# An antibody Fv against a DUF2283 domain-containing protein

The target is a DUF2283 domain-containing protein: MKIEYDPKHDLLNIEFISEEAIVDSVELDGVIIDYSKDGSIVAVEILDAGKRTTKNPLDLLNLTIVKEKAVA

The starting Fv is: VH: QVQLKESGPGLVAPSQSLSITCTVSGFEDDFPPAHWVRQPPGKGLEWLGMMIVLGIVQYNSALKSRLSISKDNSKSQVFLKMNSLQTDDTAMYYCASLEHDDSGRKLYWGQGTSVTVSS VL: DIVMTQSPSSLAMSVGQKVTMNCKSSQSVFRVRLGKSLAAWYQQKPGQSPKLLIYFNSNRASGVPDRFIGSGSGTDFTLTISSVEAEDLADYFCQQGFITPRTFGGGTKVEIK

Here is the predicted structure of the unmutated complex.
């Protein structure tokens, strides 16, 4: 998985599948979803990403593994 | 060879509905994405909407309330329906399909079907 | 909506001359995932359906002659015909494929003297 931010255009790209060809894309409220031939989501590109956060999206990036805690 | 052919009513009265069928042939296994575009006489091109391979439809927001795009995979057909026609909906209506990969891209157009909205 | 503004609206050239036309988008049409601007150019000869010439700003579609050259970046895009031929008599349209609705420029009519 690759995460790219273009500060010139304020675009955040989240790529799930590298080098897979995109055959279709759908845009919903400034979020572009890219599909492969088999219907898999290849990438999501978010427009105006900095406007959706209070700071540069990459400065706020926090990668956390969330684990379900056992219930007593 | 990929071919697209539009079939429509020709002449339609105002306030009536338009239905156009795009028949697609020459594709192997996949039914390719379909776009609808219109061109009023002597004017430029206006994108109406599209259906991607997965069947998700996107519409031109200015026309969305009057448009419906659907398909019948068993007949290799894509349909455009437009309600509440007015005289300014007079145009040549095209369907188009895109075949692409990273090395090349080809856009197949139908020859168009003329629609006149008149009393 | 993204507005695509074309100039000039018409021009007339002799065979062999260089033709240049411009298209300006009201906002960026750049896709990070593709590393490309989603600007396209179409040719429409009299009485015919449009034909794709250029996609991704600079890529020629299959079967398009090398004399058709797309260039530009940001919001400014150019179609160049390096040495115009008589068969290039047509209207030319730019188009953005970045967001919905897809939008076309108003066109440039190319006439051959």
């Amino acid at each position: 998985m690759k995460i790219e931010y273009d500060p010139k255009h304020d675009l955040l790209n989240i790529e799930f599948i590298s080098e897979e060809a995109i055959v279709d894309s759908v845009e919903l409220d400034g979020v572009i979803i890219d599909y492969s031939k088999d219907g898999s989501i290849v990438a999501v590109e978010i427009l105006d990403a900095g406007k959706r956060t209070t700071k540069n999206p990459l400065d706020l990036l926090n990668l956390t593994i969330v684990k379900e805690k056992a219930v007593a | 060879q990929v071919q697209l052919k539009e079939s429509g009513p020709g002449l339609v009265a105002p306030s009536q509905s338009l239905s156009i069928t795009c028949t697609v042939s020459g594709f192997e296994d996949d039914f390719p994405p379909a776009h609808w575009v219109r061109q009023p006489p002597g004017k430029g091109l206006e994108w109406l909407g599209m259906m991607i391979v997965l069947g998700i439809v996107q519409y031109n927001s200015a026309l969305k309330s009057r448009l419906s795009i659907s398909k019948d995979n068993s007949k290799s057909q894509v349909f455009l329906k437009m309600n509440s026609l007015q005289t300014d909906d007079t145009a040549m209506y095209y369907c188009a399909s895109l075949e692409h990969d990273d090395s090349g891209r080809k856009l197949y157009w139908g020859q168009g079907t003329s629609v006149t909205v008149s009393s | 909506d993204i507005v695509m503004t074309q100039s000039p609206s018409s021009l007339a050239m002799s065979v062999g001359q260089k033709v240049t036309m411009n298209c300006k988008s009201s906002q960026s049409v750049f896709r990070v995932r593709l590393g490309k601007s989603l600007a396209a150019w179409y040719q429409q000869k009299p009485g015919q359906s449009p034909k794709l010439l250029i996609y991704f700003n600079s890529n020629r579609a299959s079967g398009v002659p090398d004399r058709f050259i797309g260039s530009g970046s940001g919001t400014d895009f150019t179609l160049t015909i390096s040495s115009v031929e008589a068969e290039d008599l047509a209207d030319y349209f730019c188009q953005q494929g970045f967001i919905t609705p897809r939008t076309f420029g108003g066109g440039t009519k190319v006439e051959i003297k």

Nothing here is measured: both structures and outcomes are computed predictions. Numbering runs sequentially along each chain. Binder residues are marked heavy or light, and unmarked residues belong to the target.

The starting design lies against the target's acid-rich strands. Light R31 forms salt bridges with D34 and E45, while light V32 and R33 hydrogen-bond to E45 through their backbones. Light F98 rests on hydrophobic I32 and L47, and heavy CDR-H2 covers D24, V26 and Y35. Each trial mutates the best design so far, called the incumbent.

## The surfaces around target L11 and V26

Q: Trial 1 makes heavy V53L/L54V and light V32F. Heavy V53 touches D24, heavy L54 touches Y35 and G39, and light V32 sits among E4, D6, L11, N13 and E45. Does the modelled binder attach better?

A: No, it is predicted to attach about as before, and the incumbent stays. Light F32 loses L11, heavy L53 keeps only its backbone bond to D24, and heavy V54 merely grazes the target. These losses appear tolerable together.

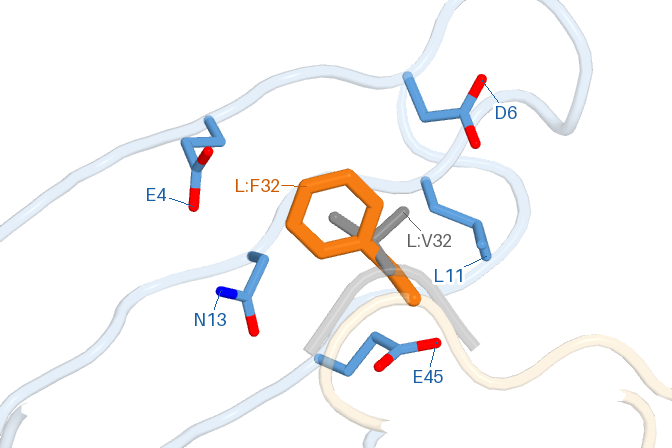
Light V32F, with the old side chain gray, the new one orange, and target E4, D6, L11, N13 and E45 blue. Only one of the repeated predictions is pictured each time, with dashes for its possible hydrogen bonds; only those that persist from model to model count as bonds in the text.

Q: Trial 2 introduces heavy I56Q and light F30L/I99L, replacing residues that touch V26 and Y35, H9, and E27, respectively. What happens to predicted affinity?

A: Predicted affinity rises, making this the incumbent. Heavy Q56 hydrogen-bonds to Y35, light L30 leaves H9, and light L99 stays against E27. Light R33 gains a bond to N13. The new polar contacts may help, but no mutation is tested alone.

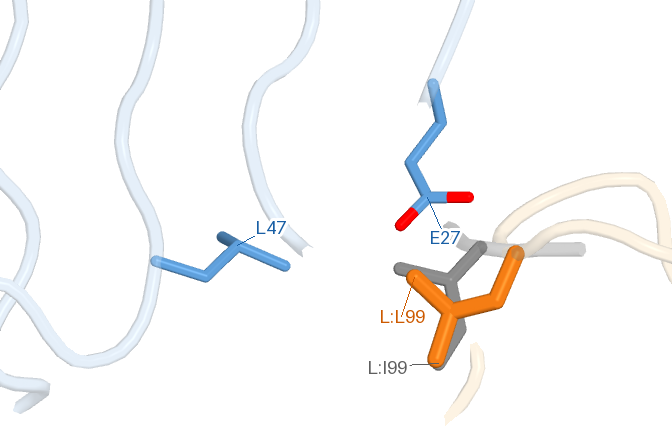
Light I99L beside target E27 and L47.

Q: Trial 3 makes heavy I52Y and light V32L. In the incumbent, heavy I52 touches V26 and Y35, and light V32 touches H9 and L11. Better binder, worse binder, or equivalent?

A: A better binder by prediction, and both mutations carry forward. The pose shifts: heavy Y52 covers D24 and V26, and heavy D30 pairs with K37. Light L32 reaches E4, D6, L11, L12, N13 and E45, with a backbone bond to E45. Leucine plausibly fills this site better, though the tyrosine may contribute.

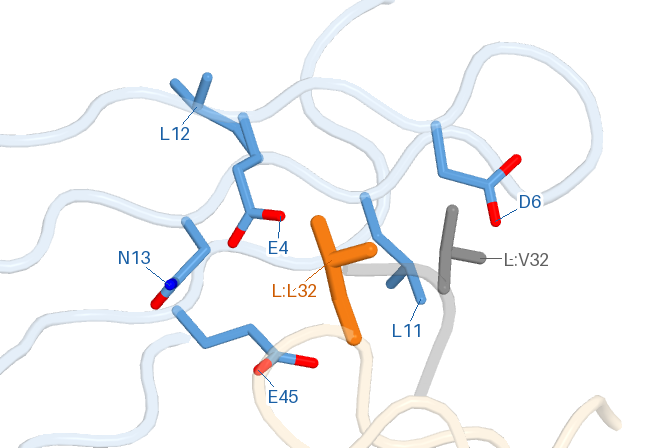
Light V32L among target E4, D6, L11, N13 and E45, with the old binder laid onto the new pose.

Q: Trial 4 makes heavy Y52H and light L32M/L99F, changing those two newcomers and a leucine against E27 and L47. Does the modelled binder attach better?

A: No, it is predicted to attach less well and is set aside. Heavy H52 and light F99 keep their predecessors' partners, but light M32 touches only H9 and L11, and the K37 salt bridge disappears. Flexible methionine may seat the loop less well than branched leucine.

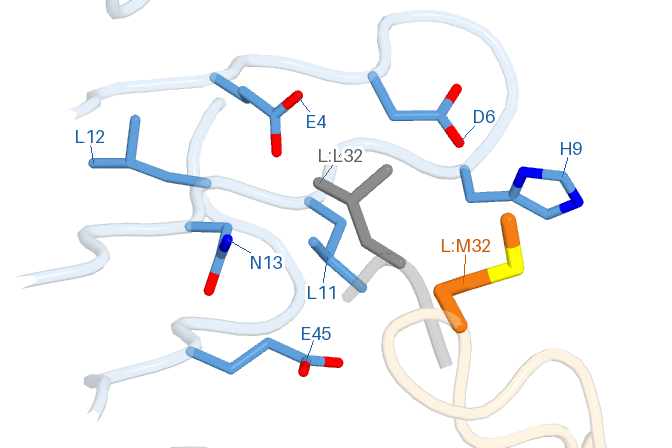
Light L32M near target H9, L11, N13 and E45.

Q: Trial 5 introduces heavy H100Q, where histidine has no stable contact, and light L30Y, where leucine touches H9 and L11. What happens to predicted affinity?

A: Computed affinity rises, giving a new incumbent. Light Y30 lies against H9, while heavy Q100 finds no lasting partner. The contacts do not explain the gain.

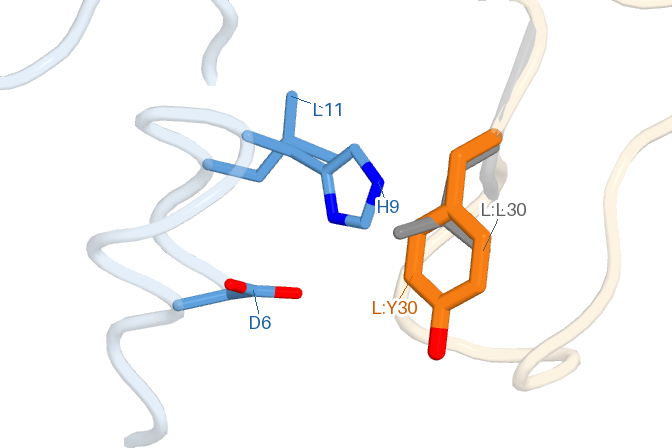
Light L30Y beside target D6, H9 and L11.

Q: Trial 6 makes heavy P33S/Q56H. The proline brushes V23 and D24, and the glutamine now rests on V26. Better, worse, or equivalent?

A: Equivalent in predicted binding, so the incumbent stands. Heavy S33 loses contact, while heavy H56 touches both V26 and Y35. These positions seem to allow some variation.

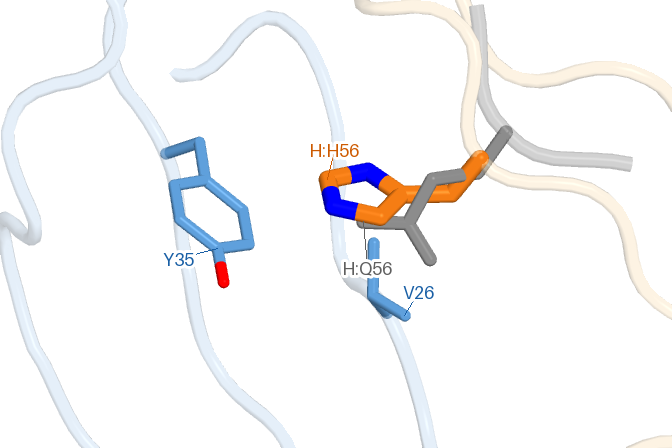
Heavy Q56H beside target V26 and Y35.

## The acidic patches at target D24, D34 and E45

Q: Trial 7 makes heavy D30F/P33G/Y52W and light R31N. Heavy D30 pairs with K37, heavy P33 brushes V23 and D24, and heavy Y52 covers D24 and V26. Light R31 bridges D34 and E45 while lying on I32. Does the modelled binder attach better?

A: No, it is predicted to attach far less well and is dropped. It cannot be placed reliably on the target. Removing charged partners at two sites is a plausible cause, but four simultaneous mutations obscure the blame.

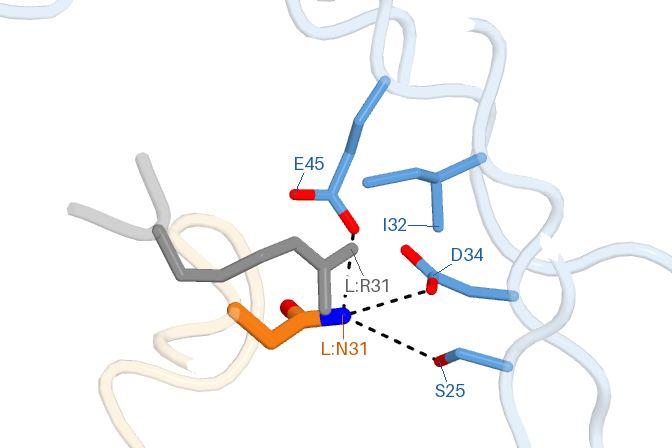
Light R31N with target I32, D34 and E45.

Q: Trial 8 introduces heavy Y52V and light R31T, shrinking the ring over D24 and V26 and the arginine between D34 and E45. What happens to predicted affinity?

A: Predicted affinity falls sharply, and the incumbent stays. In a shifted pose, heavy V52 keeps both neighbours, but light T31 offers only a hydrogen bond to E45. Short, neutral threonine cannot form the salt bridges, which probably accounts for much of the loss.

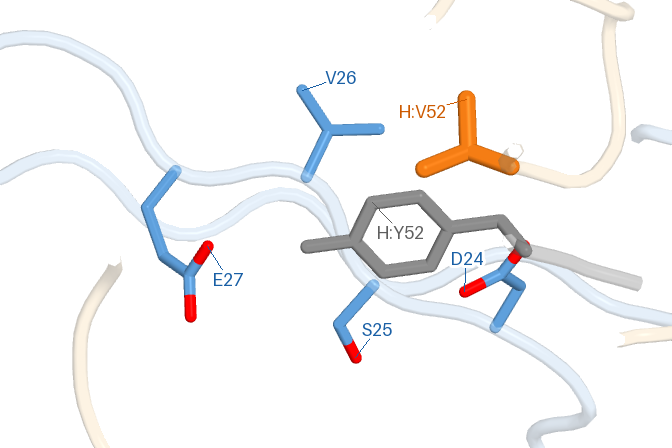
Heavy Y52V beside target D24, S25, V26 and E27.

Q: Trial 9 makes heavy D30T/Q58S/K106M and light R33N. The old heavy residues respectively pair with K37, bond to the E27 backbone, and lack a stable partner. Light R33 touches I22, pairs with D34 and bonds to E45. Better, worse, or equivalent?

A: Equivalent by prediction, so nothing carries forward. Heavy S58 loses E27, but heavy T30 hydrogen-bonds to K37, and light N33 bonds to N13 and D34 while keeping E45. Heavy D101 adds backbone bonds to V23 and S25. New hydrogen bonds may offset the lost salt bridges.

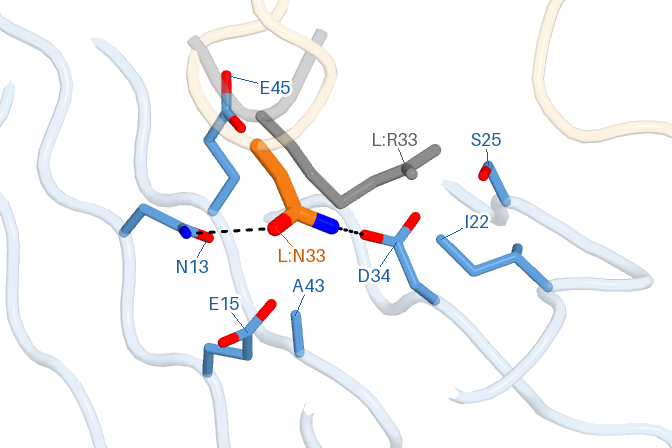
Light R33N near target N13, I22, D34 and E45.

Q: Trial 10 makes heavy L54F and light R31G/F98Y/L99Y. Besides the arginine bridging D34 and E45, this replaces heavy L54 on V23 and Y35, light F98 on I32 and L47, and light L99 on E27 and L47. Does the modelled binder attach better?

A: No, predicted attachment is far weaker, and the incumbent remains. No dependable arrangement of the complex emerges. Losing the arginine side chain is a likely cause, although the three bulkier residues could also interfere.

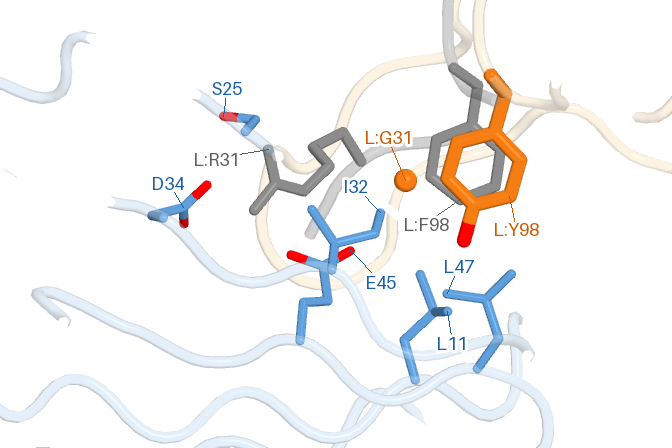
Light R31G/F98Y near target I32, D34, E45 and L47, with the variant laid onto the earlier pose.

Q: Trial 11 introduces heavy V53R and light S28L. The valine contacts V23 and D24, and the serine skims H9. What happens to predicted affinity?

A: Computed affinity falls, so neither is kept. Light L28 settles against H9. Heavy R53 bonds to the K37 backbone but brings its positive charge near that lysine, and repulsion may outweigh the new contacts.

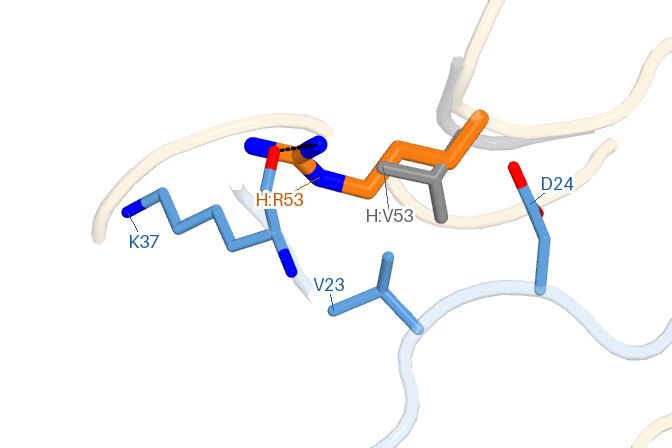
Heavy V53R beside target V23, D24 and K37.

Q: Trial 12 makes heavy L54M and light R31Y, replacing the leucine on V23 and Y35 and the arginine on I32, D34 and E45. Better, worse, or equivalent?

A: A far worse binder by prediction, leaving the incumbent in place. Light Y31 hydrogen-bonds to D34 and touches E45, but has no charge to balance them. Heavy M54 keeps only its backbone bond to D24. Both losses may matter.

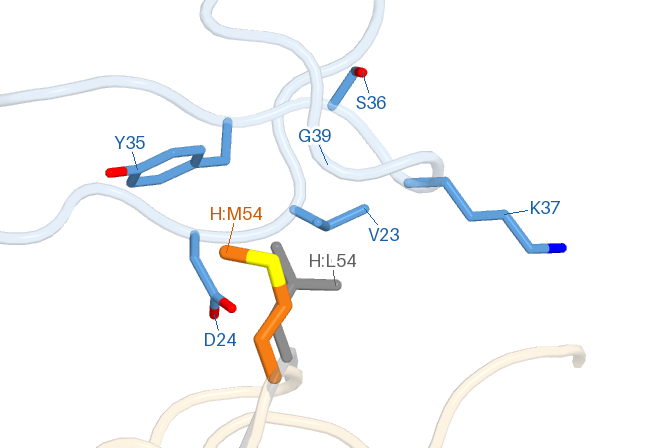
Heavy L54M near target V23, D24 and Y35.

Q: Trial 13 makes heavy Y52E, at the ring covering D24 and V26, and light R31K, at that same arginine. Does the modelled binder attach better?

A: No, it is expected to attach far less well and is discarded. Light K31 preserves both salt bridges but loses I32, while heavy E52 puts negative charge beside D24. Repulsion, the loss of arginine's broad, flat tip, or both could be responsible.

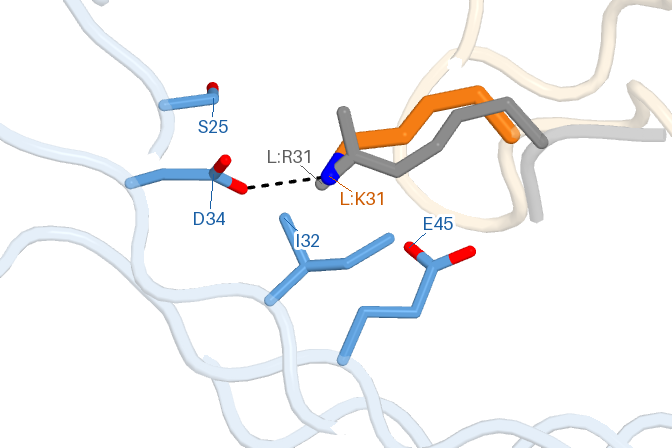
Light R31K with target I32, D34 and E45.

## The CDR3 loops and the rim near target E4 and I22

Q: Trial 14 introduces heavy S103I and light R33Q/G35R/S37Y. Of the old residues, only light R33 has stable contacts, with I22, D34 and E45. What happens to predicted affinity?

A: Predicted affinity rises, and all four join the incumbent. Light Q33 hydrogen-bonds to N13 and E15 and keeps its backbone bond to E45. Light R35 forms a salt bridge with E4 despite nearby K2, and light Y37 bonds to H9. Heavy I103 has no firm contact, so the wider polar network of CDR-L1 seems the likelier explanation.

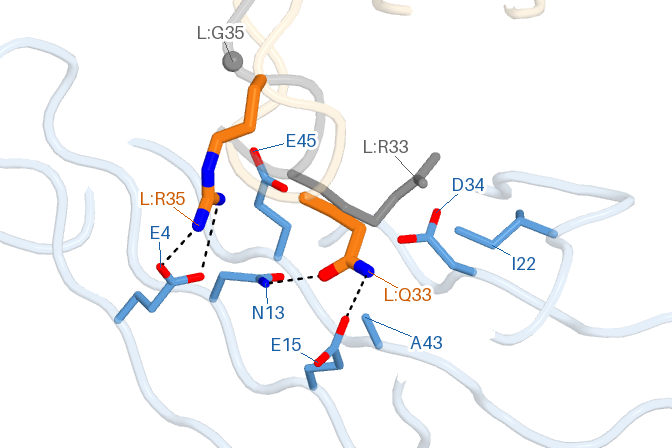
Light R33Q/G35R near target E4, N13, E15 and E45.

Q: Trial 15 makes heavy L98R/D101G and light L34F. Neither old heavy residue holds the target, and the light leucine just grazes I22. Better, worse, or equivalent?

A: Equivalent in computed binding, so the incumbent stays. Heavy R98 bonds to the V23 backbone, light F34 rests on I22, and heavy G101 brushes it. Heavy D30 loses K37, so gains and losses may cancel.

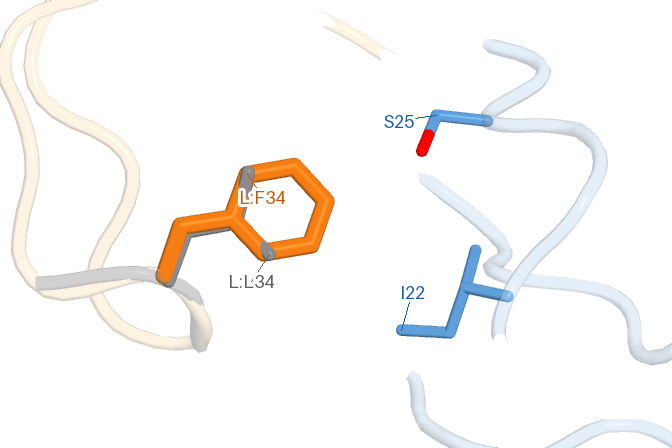
Light L34F beside target I22 and S25.

Q: Trial 16 makes light R35M/F98W, replacing the arginine paired with E4 and the phenylalanine on I32 and L47. Does the modelled binder attach better?

A: No, it is predicted to attach far less well and is not kept. Light M35 loses contact. Light W98 additionally reaches E45, while light R31 no longer lies against that glutamate. The larger ring may disturb CDR-L1, and losing E4 may add to the cost.

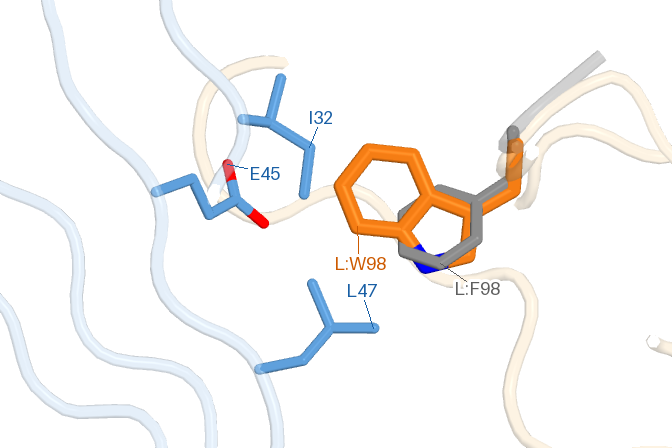
Light F98W beside target I32, E45 and L47.

Q: Trial 17 introduces heavy L54E and light L99Q. The heavy leucine touches V23 and Y35 and bonds through its backbone to D24; the light one touches E27 and L47. What happens to predicted affinity?

A: Modelled affinity falls, and both leucines stay. Heavy E54 gives up those contacts and sits near the like charge of D24, while light Q99 only skims E27. Repulsion and lost hydrophobic contact are plausible causes.

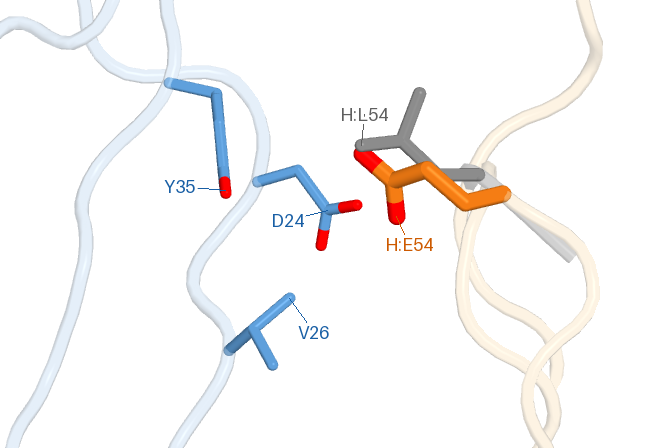
Heavy L54E near target D24, V26 and Y35, with the old binder laid onto the new pose.

Q: Trial 18 makes heavy Y52F and light S28D/R35Y/L99T. The old residues respectively cover D24 and V26, brush H9, pair with E4, and touch E27 and L47. Better, worse, or equivalent?

A: Equivalent by prediction, and the incumbent stands. Heavy F52 keeps both neighbours, suggesting the hydroxyl is dispensable. Light D28 hydrogen-bonds to H9 and light Y35 to K2 and E4, perhaps compensating for light T99, which hardly reaches E27.

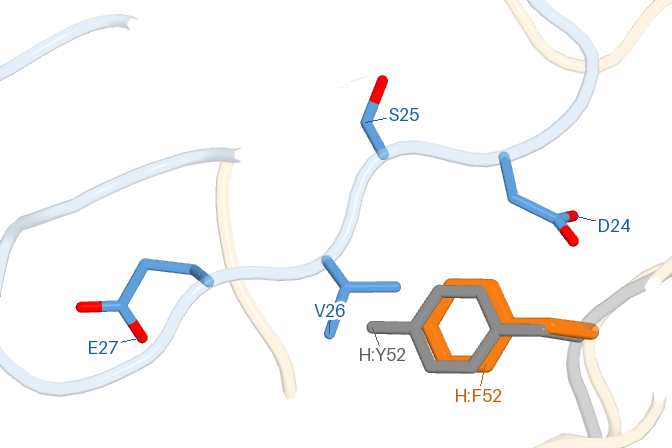
Heavy Y52F beside target D24, S25, V26 and E27.

## The whole interface

The best design comes from trial 14 and is predicted to bind far better than the start, with a confidently modelled interface. It carries heavy I52Y/I56Q/H100Q/S103I and light F30Y/V32L/R33Q/G35R/S37Y/I99L.

Its sequence is: VH: QVQLKESGPGLVAPSQSLSITCTVSGFEDDFPPAHWVRQPPGKGLEWLGMMYVLGQVQYNSALKSRLSISKDNSKSQVFLKMNSLQTDDTAMYYCASLEQDDIGRKLYWGQGTSVTVSS VL: DIVMTQSPSSLAMSVGQKVTMNCKSSQSVYRLQLRKYLAAWYQQKPGQSPKLLIYFNSNRASGVPDRFIGSGSGTDFTLTISSVEAEDLADYFCQQGFLTPRTFGGGTKVEIK

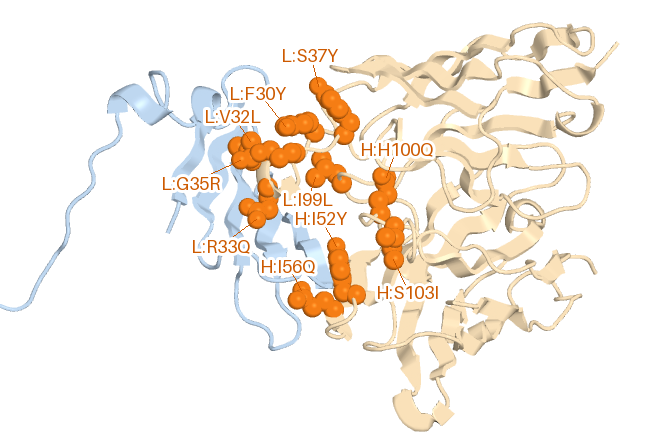
The final complex, with the target pale blue, the binder pale orange, and side chains that differ from the start as orange spheres.

The predictions favor an interface centred on CDR-L1, with arginine at light 31 bridging D34 and E45 and lying on I32. Every variant replacing it is predicted to bind far worse, even with lysine, although each also carries other mutations. Around it, they favor leucine at light 32 against L11, tyrosines at light 30 and 37 beside H9, a hydrogen-bonding side chain at light 33, and a partner for E4, arginine or tyrosine, at light 35.

Elsewhere, the predictions favor hydrophobic contact: light F98 on I32 and L47, tyrosine or phenylalanine at heavy 52 over D24 and V26, and aliphatic residues at heavy 53 and 54. Light L99 and the salt bridge from heavy D30 to K37 appear replaceable when other contacts form.

Because the mutations come in groups, the cautions are inferences too. The predictions argue against acids at heavy 52 or 54 beside D24, positive charge at heavy 53 beside K37, methionine at light 32, and anything bulkier than phenylalanine at light 98.